How can a binder cover a patch of greasy side chains and still satisfy the polar backbone around it? That is the problem at this site on a VRR-NUC domain-containing protein from Selenomonadaceae, where hydrophobic strands lie beside a helix and several loops. The binder is a 121-residue nanobody, numbered sequentially along its chain. All structures and effects described here come from computation, and none has been confirmed by experiment.

Target sequence: MTDILEKEIEKKLKARLEKSGCLVLKFVSPGNAGVPDRLIITPSGRMCFVELKRPGGKLRPLQKLWRGKLRRYQVEYFKVENEIEIEKVLEWTKKEGDAK

Starting nanobody: QVQLVESGGGLVQAGGSLRLSCAASGYTSSIRMMGWFRQAPGKEREGVAAMIIPIGLKLYADSVKGRFTISRDKGKNTVYLQMDSLKPEDTATYYCAAGVRLGPPSPLLQWGQGTQVTVSS

This is the structural model for those sequences.
């Protein structure tokens, strides 16, 4: 059964990000367990992955592995389980350019 | 900046196949992602497939998984989209895109000009 709380968080995140001009892409990666299934691309071309979880949800071991891999290649990663973390993603999308 | 040139679009009957190419040139060492998007008239642009570079992670929209395959020719900075079992709802302009990391201020998702794919029944 699809988790209703996770779906509501997904809907909220998608609506807020698209209103800001971001692309919110739902992807699957056959053969690669634990890969986050949302890719966010900002109008400035910055990108991050988002792993959606119900409140209190934990990353599984393979998800933690992918978080480490993505961050090693300087691809930002967020676990989003509530509105506070949605706001963190939105704040991240508003940063000017990639100064790093 | 990078420049992206798509090719390979055309008219095909349902059930057929096409292969799209996207050649990147210019400052290609800063590319972090290459992918394909599509937009049909009156609809929003949507993601089709992407590859995270250099790790080679391939990502697909649910609507195309099992039918489309993204691949890369590393030596020529070219990605391909093999499109099999095409359906009329795949009709759209297909755009190549590259996610580029440059110095500050950093540009910008870079887009190709688009190539038309039309699938007739």
């Amino acid at each position: 059964m699809t988790d209703i709380l996770e779906k509501e968080i997904e809907k909220k995140l998608k609506a807020r990000l698209e209103k800001s001009g971001c692309l919110v892409l739902k992807f699957v990666s056959p053969g690669n367990a634990g890969v986050p299934d949302r890719l966010i691309i900002t109008p400035s071309g910055r990108m991050c992955f988002v792993e959606l979880k119900r409140p209190g949800g934990k990353l599984r071991p393979l998800q933690k592995l992918w978080r480490g891999k993505l961050r090693r290649y300087q691809v930002e990663y967020f676990k989003v389980e509530n509105e506070i973390e949605i706001e963190k993603v939105l704040e991240w999308t508003k940063k000017e350019g990639d100064a790093k | 900046q990078v420049q992206l040139v798509e090719s390979g679009g055309g008219l095909v009957q349902a059930g057929g196949s096409l292969r799209l190419s996207c050649a990147a040139s210019g400052y290609t060492s800063s590319i972090r992602m290459m992918g394909w998007f599509r937009q049909a008239p009156g609809k929003e642009r949507e993601g089709v497939a992407a590859m995270i570079i250099p790790i080679g992670l391939k990502l697909y929209a649910d609507s195309v998984k099992g039918r489309f395959t993204i691949s890369r020719d590393k030596g020529k900075n070219t990605v391909y989209l093999q499109m099999d079992s095409l359906k009329p709802e795949d009709t759209a302009t297909y755009y190549c895109a590259a996610g580029v990391r440059l110095g500050p201020p950093s540009p910008l998702l870079q887009w190709g000009q688009g190539t038309q794919v039309t699938v007739s029944s």

At the outset, the binder's CDR2 loop lays I52, I55, L57 and L59 across target residues including F27, M47, F49 and W66, while CDR3 reaches toward the target's I41, S44 and Q74. Each mutant is compared with the parent sequence, meaning the best design so far.

What does K58->T/R101->Q do to the starting nanobody? The pair is expected to help, and both mutations enter the parent sequence. In CDR2, T58 keeps the backbone hydrogen bond that K58 made to target S29. In CDR3, R101 hydrogen-bonded to target Q74, whereas Q101 only brushes S44, G45 and Q74. Binder L108 also moves from target S44 to T42 and P43. Two positive charges go at once, and this mutant alone cannot assign the credit.

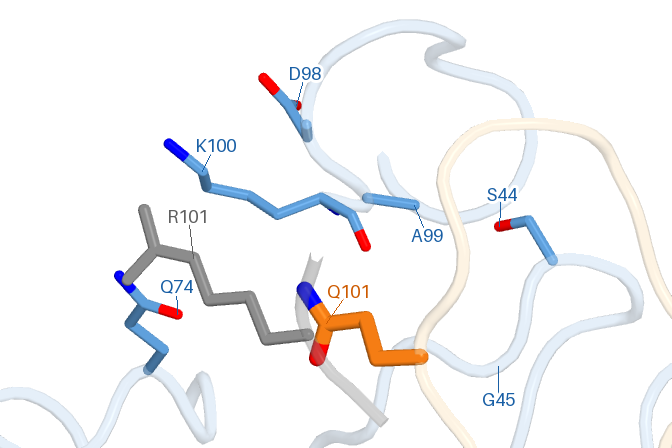
R101->Q beside target S44, G45 and Q74, with the old side chain in gray, the new one in orange and target residues in blue. These views use one predicted model apiece and draw its polar contacts as dashes; the text counts only contacts that most of the models share.

How does P107->G in CDR3 fare? Predicted binding stays about the same, so the parent sequence stands. Proline grazed target P43, and the more flexible glycine grazes S44 and G45. Binder L108 trades its contacts with target T42 and P43 for a backbone hydrogen bond to S44, so gains and losses may cancel.

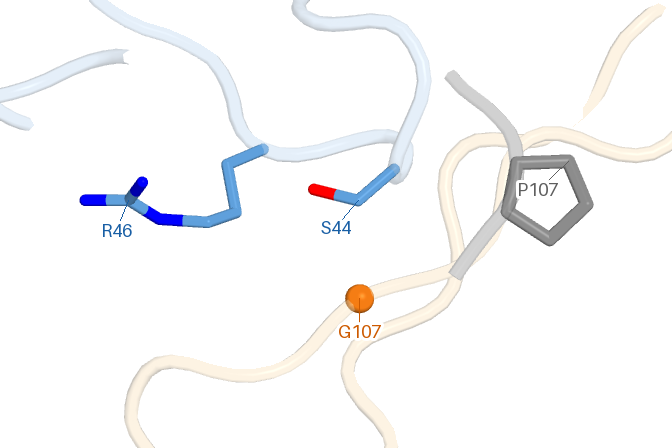
P107->G near target S44 and R46, with the old binder overlaid on the new pose.

What follows from I52->L/L59->I in CDR2? By the model, this mutant is far less likely to bind, and it is dropped. Position 52 switches from target M47 to F49, while I59 still meets F27 and F49. The whole binder sits differently: its R32 loses a hydrogen bond to the backbone of target Y73, its A50 leaves F27 and its L57 leaves F49. Leucine and isoleucine differ only in branching, so shape is the likely issue, at either position or both.

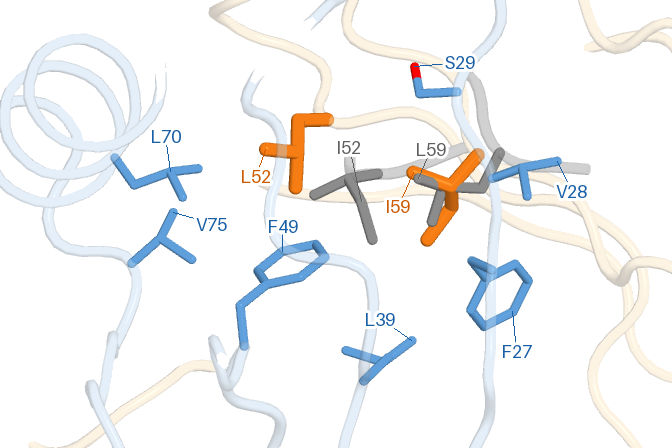
I52->L/L59->I among target F27, L39, F49 and V75.

What happens with V100->G in CDR3? The model makes binding more likely, and G100 is carried forward. Valine lay loosely against target S44 and G45, whereas glycine forms a backbone-to-backbone hydrogen bond with G45. Removing the branched side chain probably lets the two chains approach closely enough to pair. Binder I55, L102 and L109 also gain contacts with target L70, Q74 and I41, respectively, though L57 leaves F49.

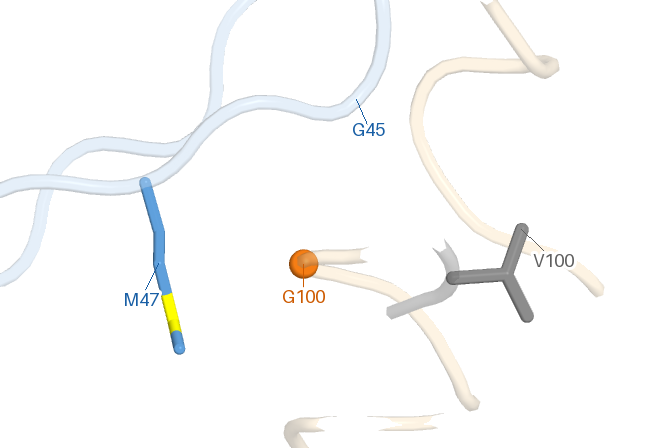
V100->G near target G45 and M47, with the old binder overlaid on the new pose.

What is the effect of L59->F in CDR2? It is expected to hurt badly, and leucine stays. The ring keeps leucine's contacts with target F27 and F49 and adds S29 and V35, while binder I55 loses L70. Touching more residues need not mean fitting better: a rigid ring may crowd this space and disturb the rest of the loop.

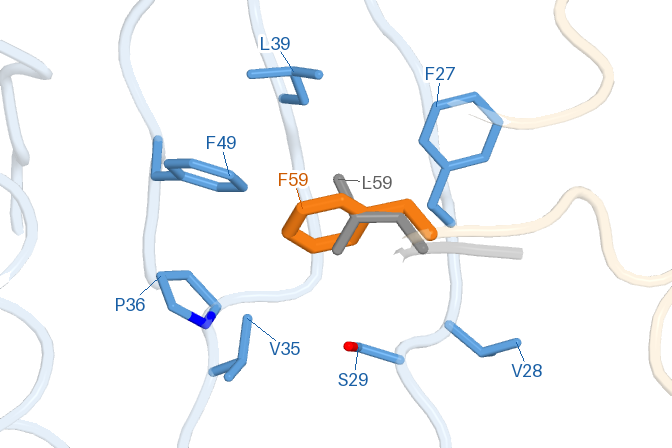
L59->F among target F27, S29, V35 and F49.

Where does L57->I/P107->L lead? This mutant is predicted to be less likely to bind, and neither mutation is kept. In CDR2, L57 spanned target N32, V35 and W66, but isoleucine holds only W66. L107 merely skims target S44, and binder I55 and L109 lose L70 and I41. The reduced reach at 57 is a plausible cause, although it is not tested alone.

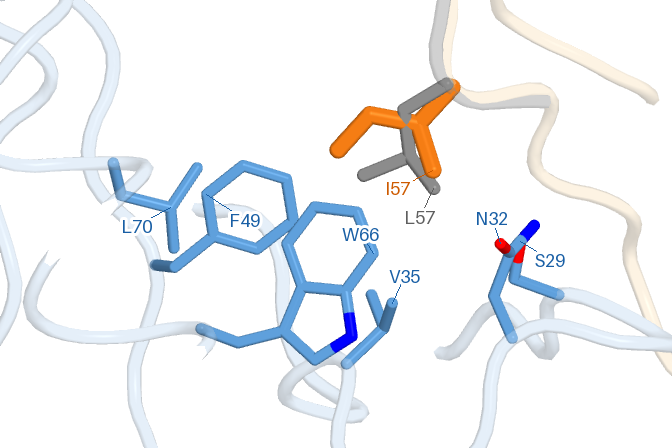
L57->I near target N32, V35 and W66.

And M33->F, in CDR1? This mutation is expected to help, and it joins the parent sequence. Methionine made only glancing contact with target I41 and M47, while phenylalanine rests against both. A broad ring probably covers these hydrophobic strand residues better than a thin, flexible chain, enough to outweigh binder L102 leaving target Q74.

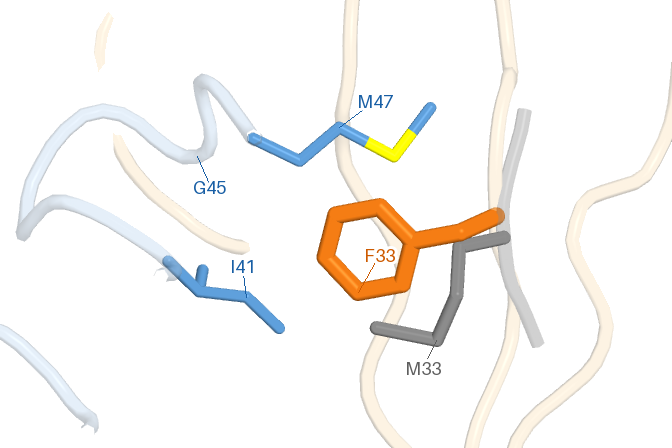
M33->F beside target I41, G45 and M47.

What does the model make of P107->T? It sees little difference, and proline remains. The small polar threonine grazes target S44 just as proline did. Binder F33 picks up target L39 and L102 regains Q74, but neither contact brings a clear benefit.

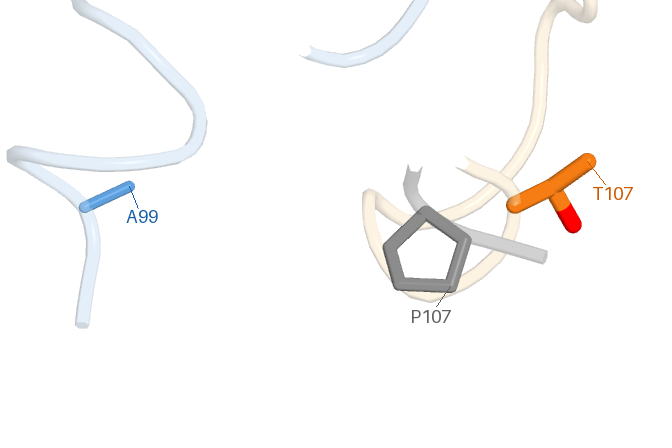
P107->T near target A99.

How does I52->L/T58->Y in CDR2 compare? The pair is expected to hurt and is set aside. L52 retains target M47 and F49, and Y58 retains the backbone bond to S29. Elsewhere, binder R32 and G100 lose their hydrogen bonds to the backbone of target Q74 and G45, and F37 leaves L23. New contacts by binder R32 and F33 apparently do not compensate. Leucine at 52 has now appeared in two unfavorable pairs, which makes it suspect without isolating it.

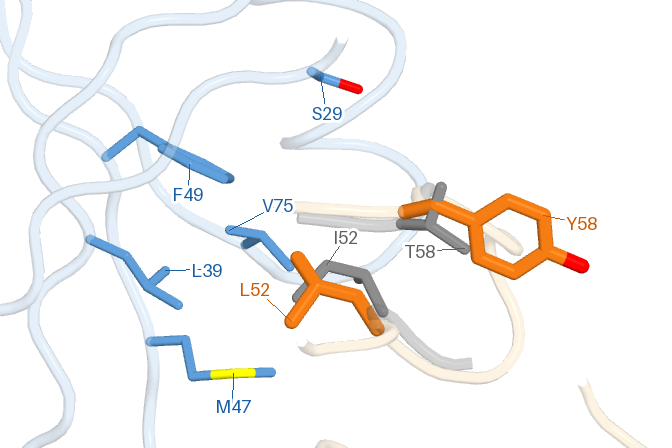
I52->L/T58->Y near target S29, M47 and F49.

What comes of P107->W? The mutant is about as likely to bind, by the model, and the parent sequence is unchanged. Even this large ring only skims target S44, as proline does, suggesting that the position offers little surface to bury.

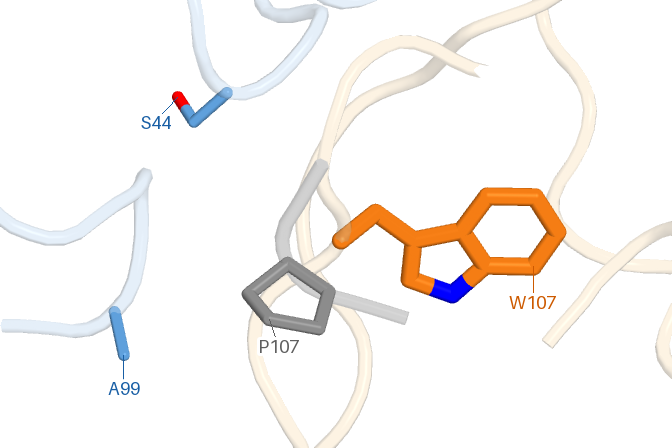
P107->W near target S44 and A99.

What about T58->K, which restores the starting residue? No real change is expected, and threonine stays. The bond to target S29 persists, since it uses the binder's backbone, and binder I52 adds a contact with L39. This hints that the earlier gain owed more to R101->Q, although the surrounding sequence has since changed.

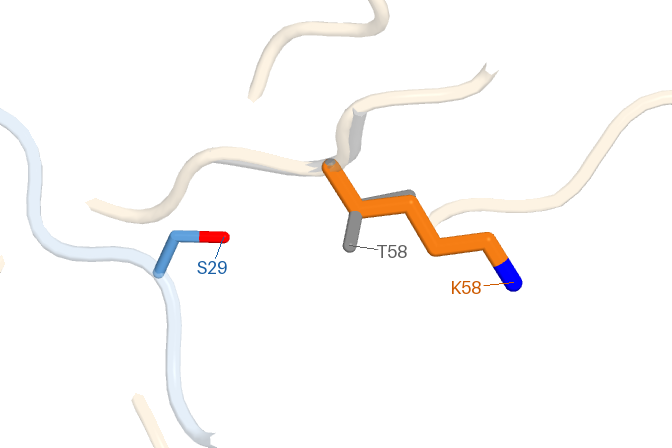
T58->K beside target S29.

How does P107->V affect the interface? The prediction hardly moves, so valine is not adopted. It brushes target G45 as well as the S44 that proline touched, probably too lightly for its hydrophobic side chain to matter.

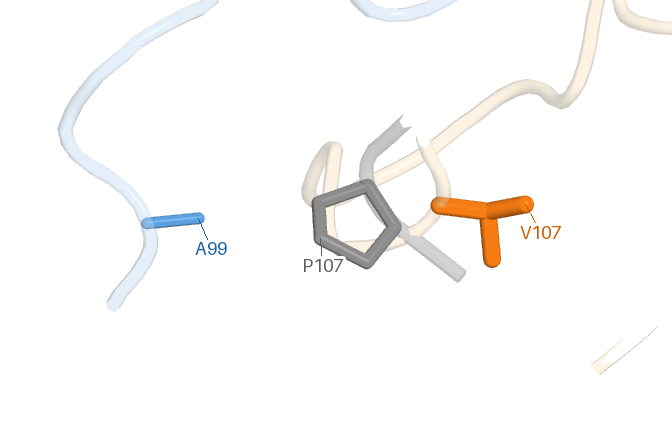
P107->V near target A99.

What does T58->V bring? It is expected neither to help nor to hurt, and it is not kept. Valine has nearly threonine's shape but lacks its hydroxyl. The backbone bond to target S29 survives, so the hydroxyl appears dispensable.

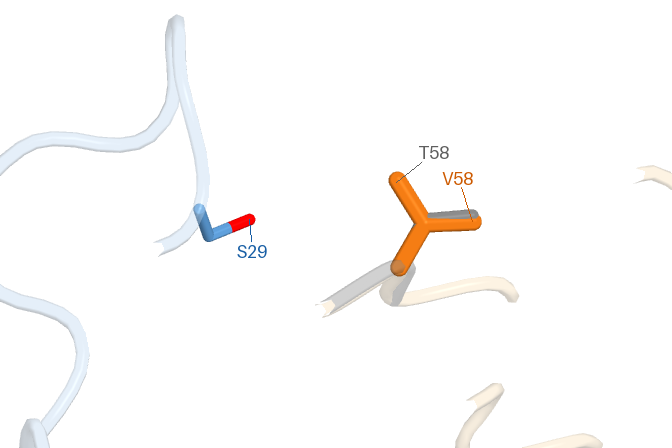
T58->V beside target S29.

What is the result of I52->V? Modelled binding is essentially level, and isoleucine remains. Valine is one carbon smaller yet still meets target M47 and F49, while binder F33 exchanges M47 for L39. Like isoleucine, and unlike leucine, valine branches next to the backbone, which may be the shape that suits this spot.

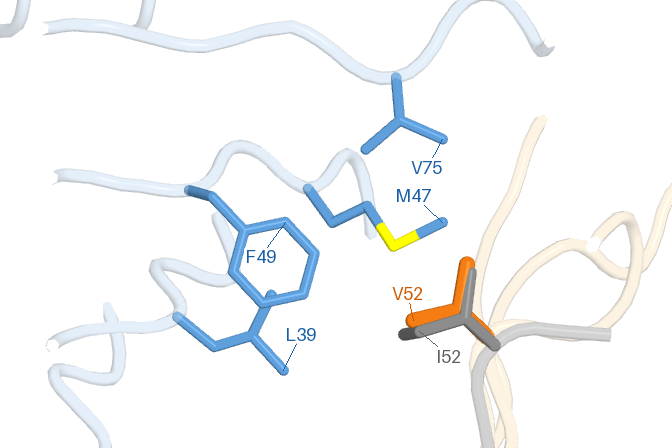
I52->V among target L39, M47, F49 and V75.

How does I55->M in CDR2 turn out? The model finds it no more or less likely to bind, so the parent sequence holds. Methionine keeps isoleucine's contacts with K69, L70 and Y73 on the target helix and also reaches W66. This surface seems to accept either hydrophobic shape.

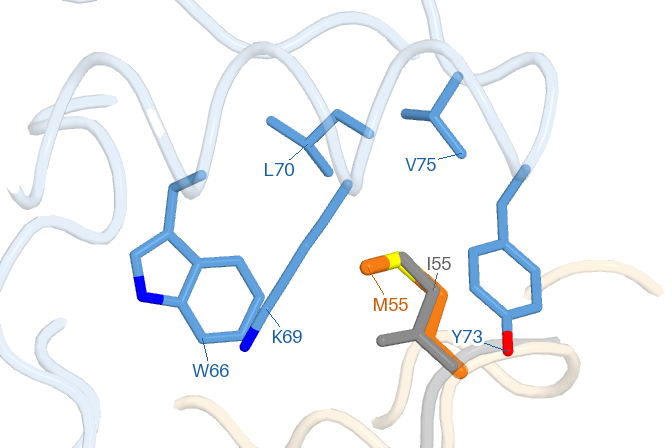
I55->M against target W66, K69, L70 and Y73.

And what of T58->R? Its expected effect is negligible, and threonine is retained. Arginine makes the same backbone bond to target S29, and its long, charged side chain finds no new partner.

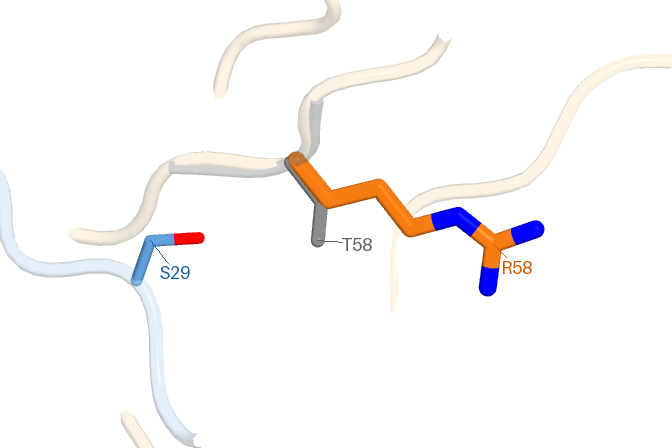
T58->R beside target S29.

The best design overall carries M33->F/K58->T/V100->G/R101->Q. By the model it is far more likely to bind than the starting nanobody, and its interface is predicted with confidence.

Final nanobody: QVQLVESGGGLVQAGGSLRLSCAASGYTSSIRFMGWFRQAPGKEREGVAAMIIPIGLTLYADSVKGRFTISRDKGKNTVYLQMDSLKPEDTATYYCAAGGQLGPPSPLLQWGQGTQVTVSS

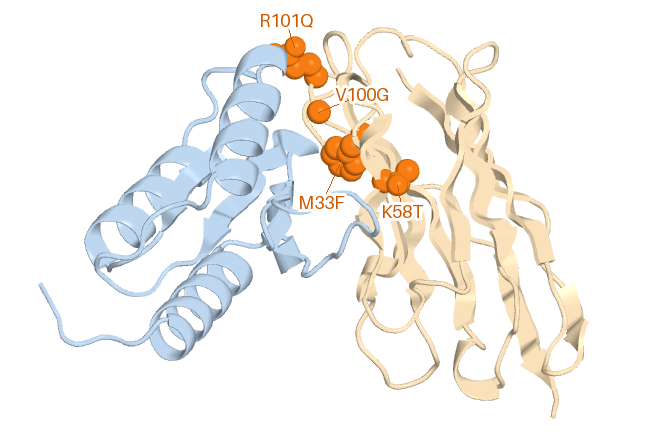
The whole final complex, with the target in pale blue, the binder in pale orange and side chains that differ from the start as orange spheres.

What, then, does this target want? The predictions favor closely fitted hydrophobic side chains over its strands and helix. On the binder, that means phenylalanine at 33 against target I41 and M47, isoleucine or valine at 52 against M47 and F49, and isoleucine or methionine at 55 along the helix. Leucine is favored at 57, spanning target N32, V35 and W66, and at 59, against F27 and F49. Binder F37 and W111, never varied, cover target L23.

Around this core, the predictions favor hydrogen bonds involving the backbone: binder R32 to target Y73 and Q74, T58 to S29, Y60 to V28, G100 to G45 and L109 to P43. Glycine is preferred to valine at binder position 100, and glutamine is the tentative choice at 101. Binder positions 58 and 107 accept varied side chains, and no single mutation there offers a predicted gain.

The clearest thing to avoid, by the model, is phenylalanine at binder position 59. Leucine at 52, isoleucine at 57 or 59, tyrosine at 58 and leucine at 107 appear only in unfavorable pairs, so their individual effects are uncertain. Those results most plausibly argue for caution with branching in CDR2, where even an isomer may fit differently.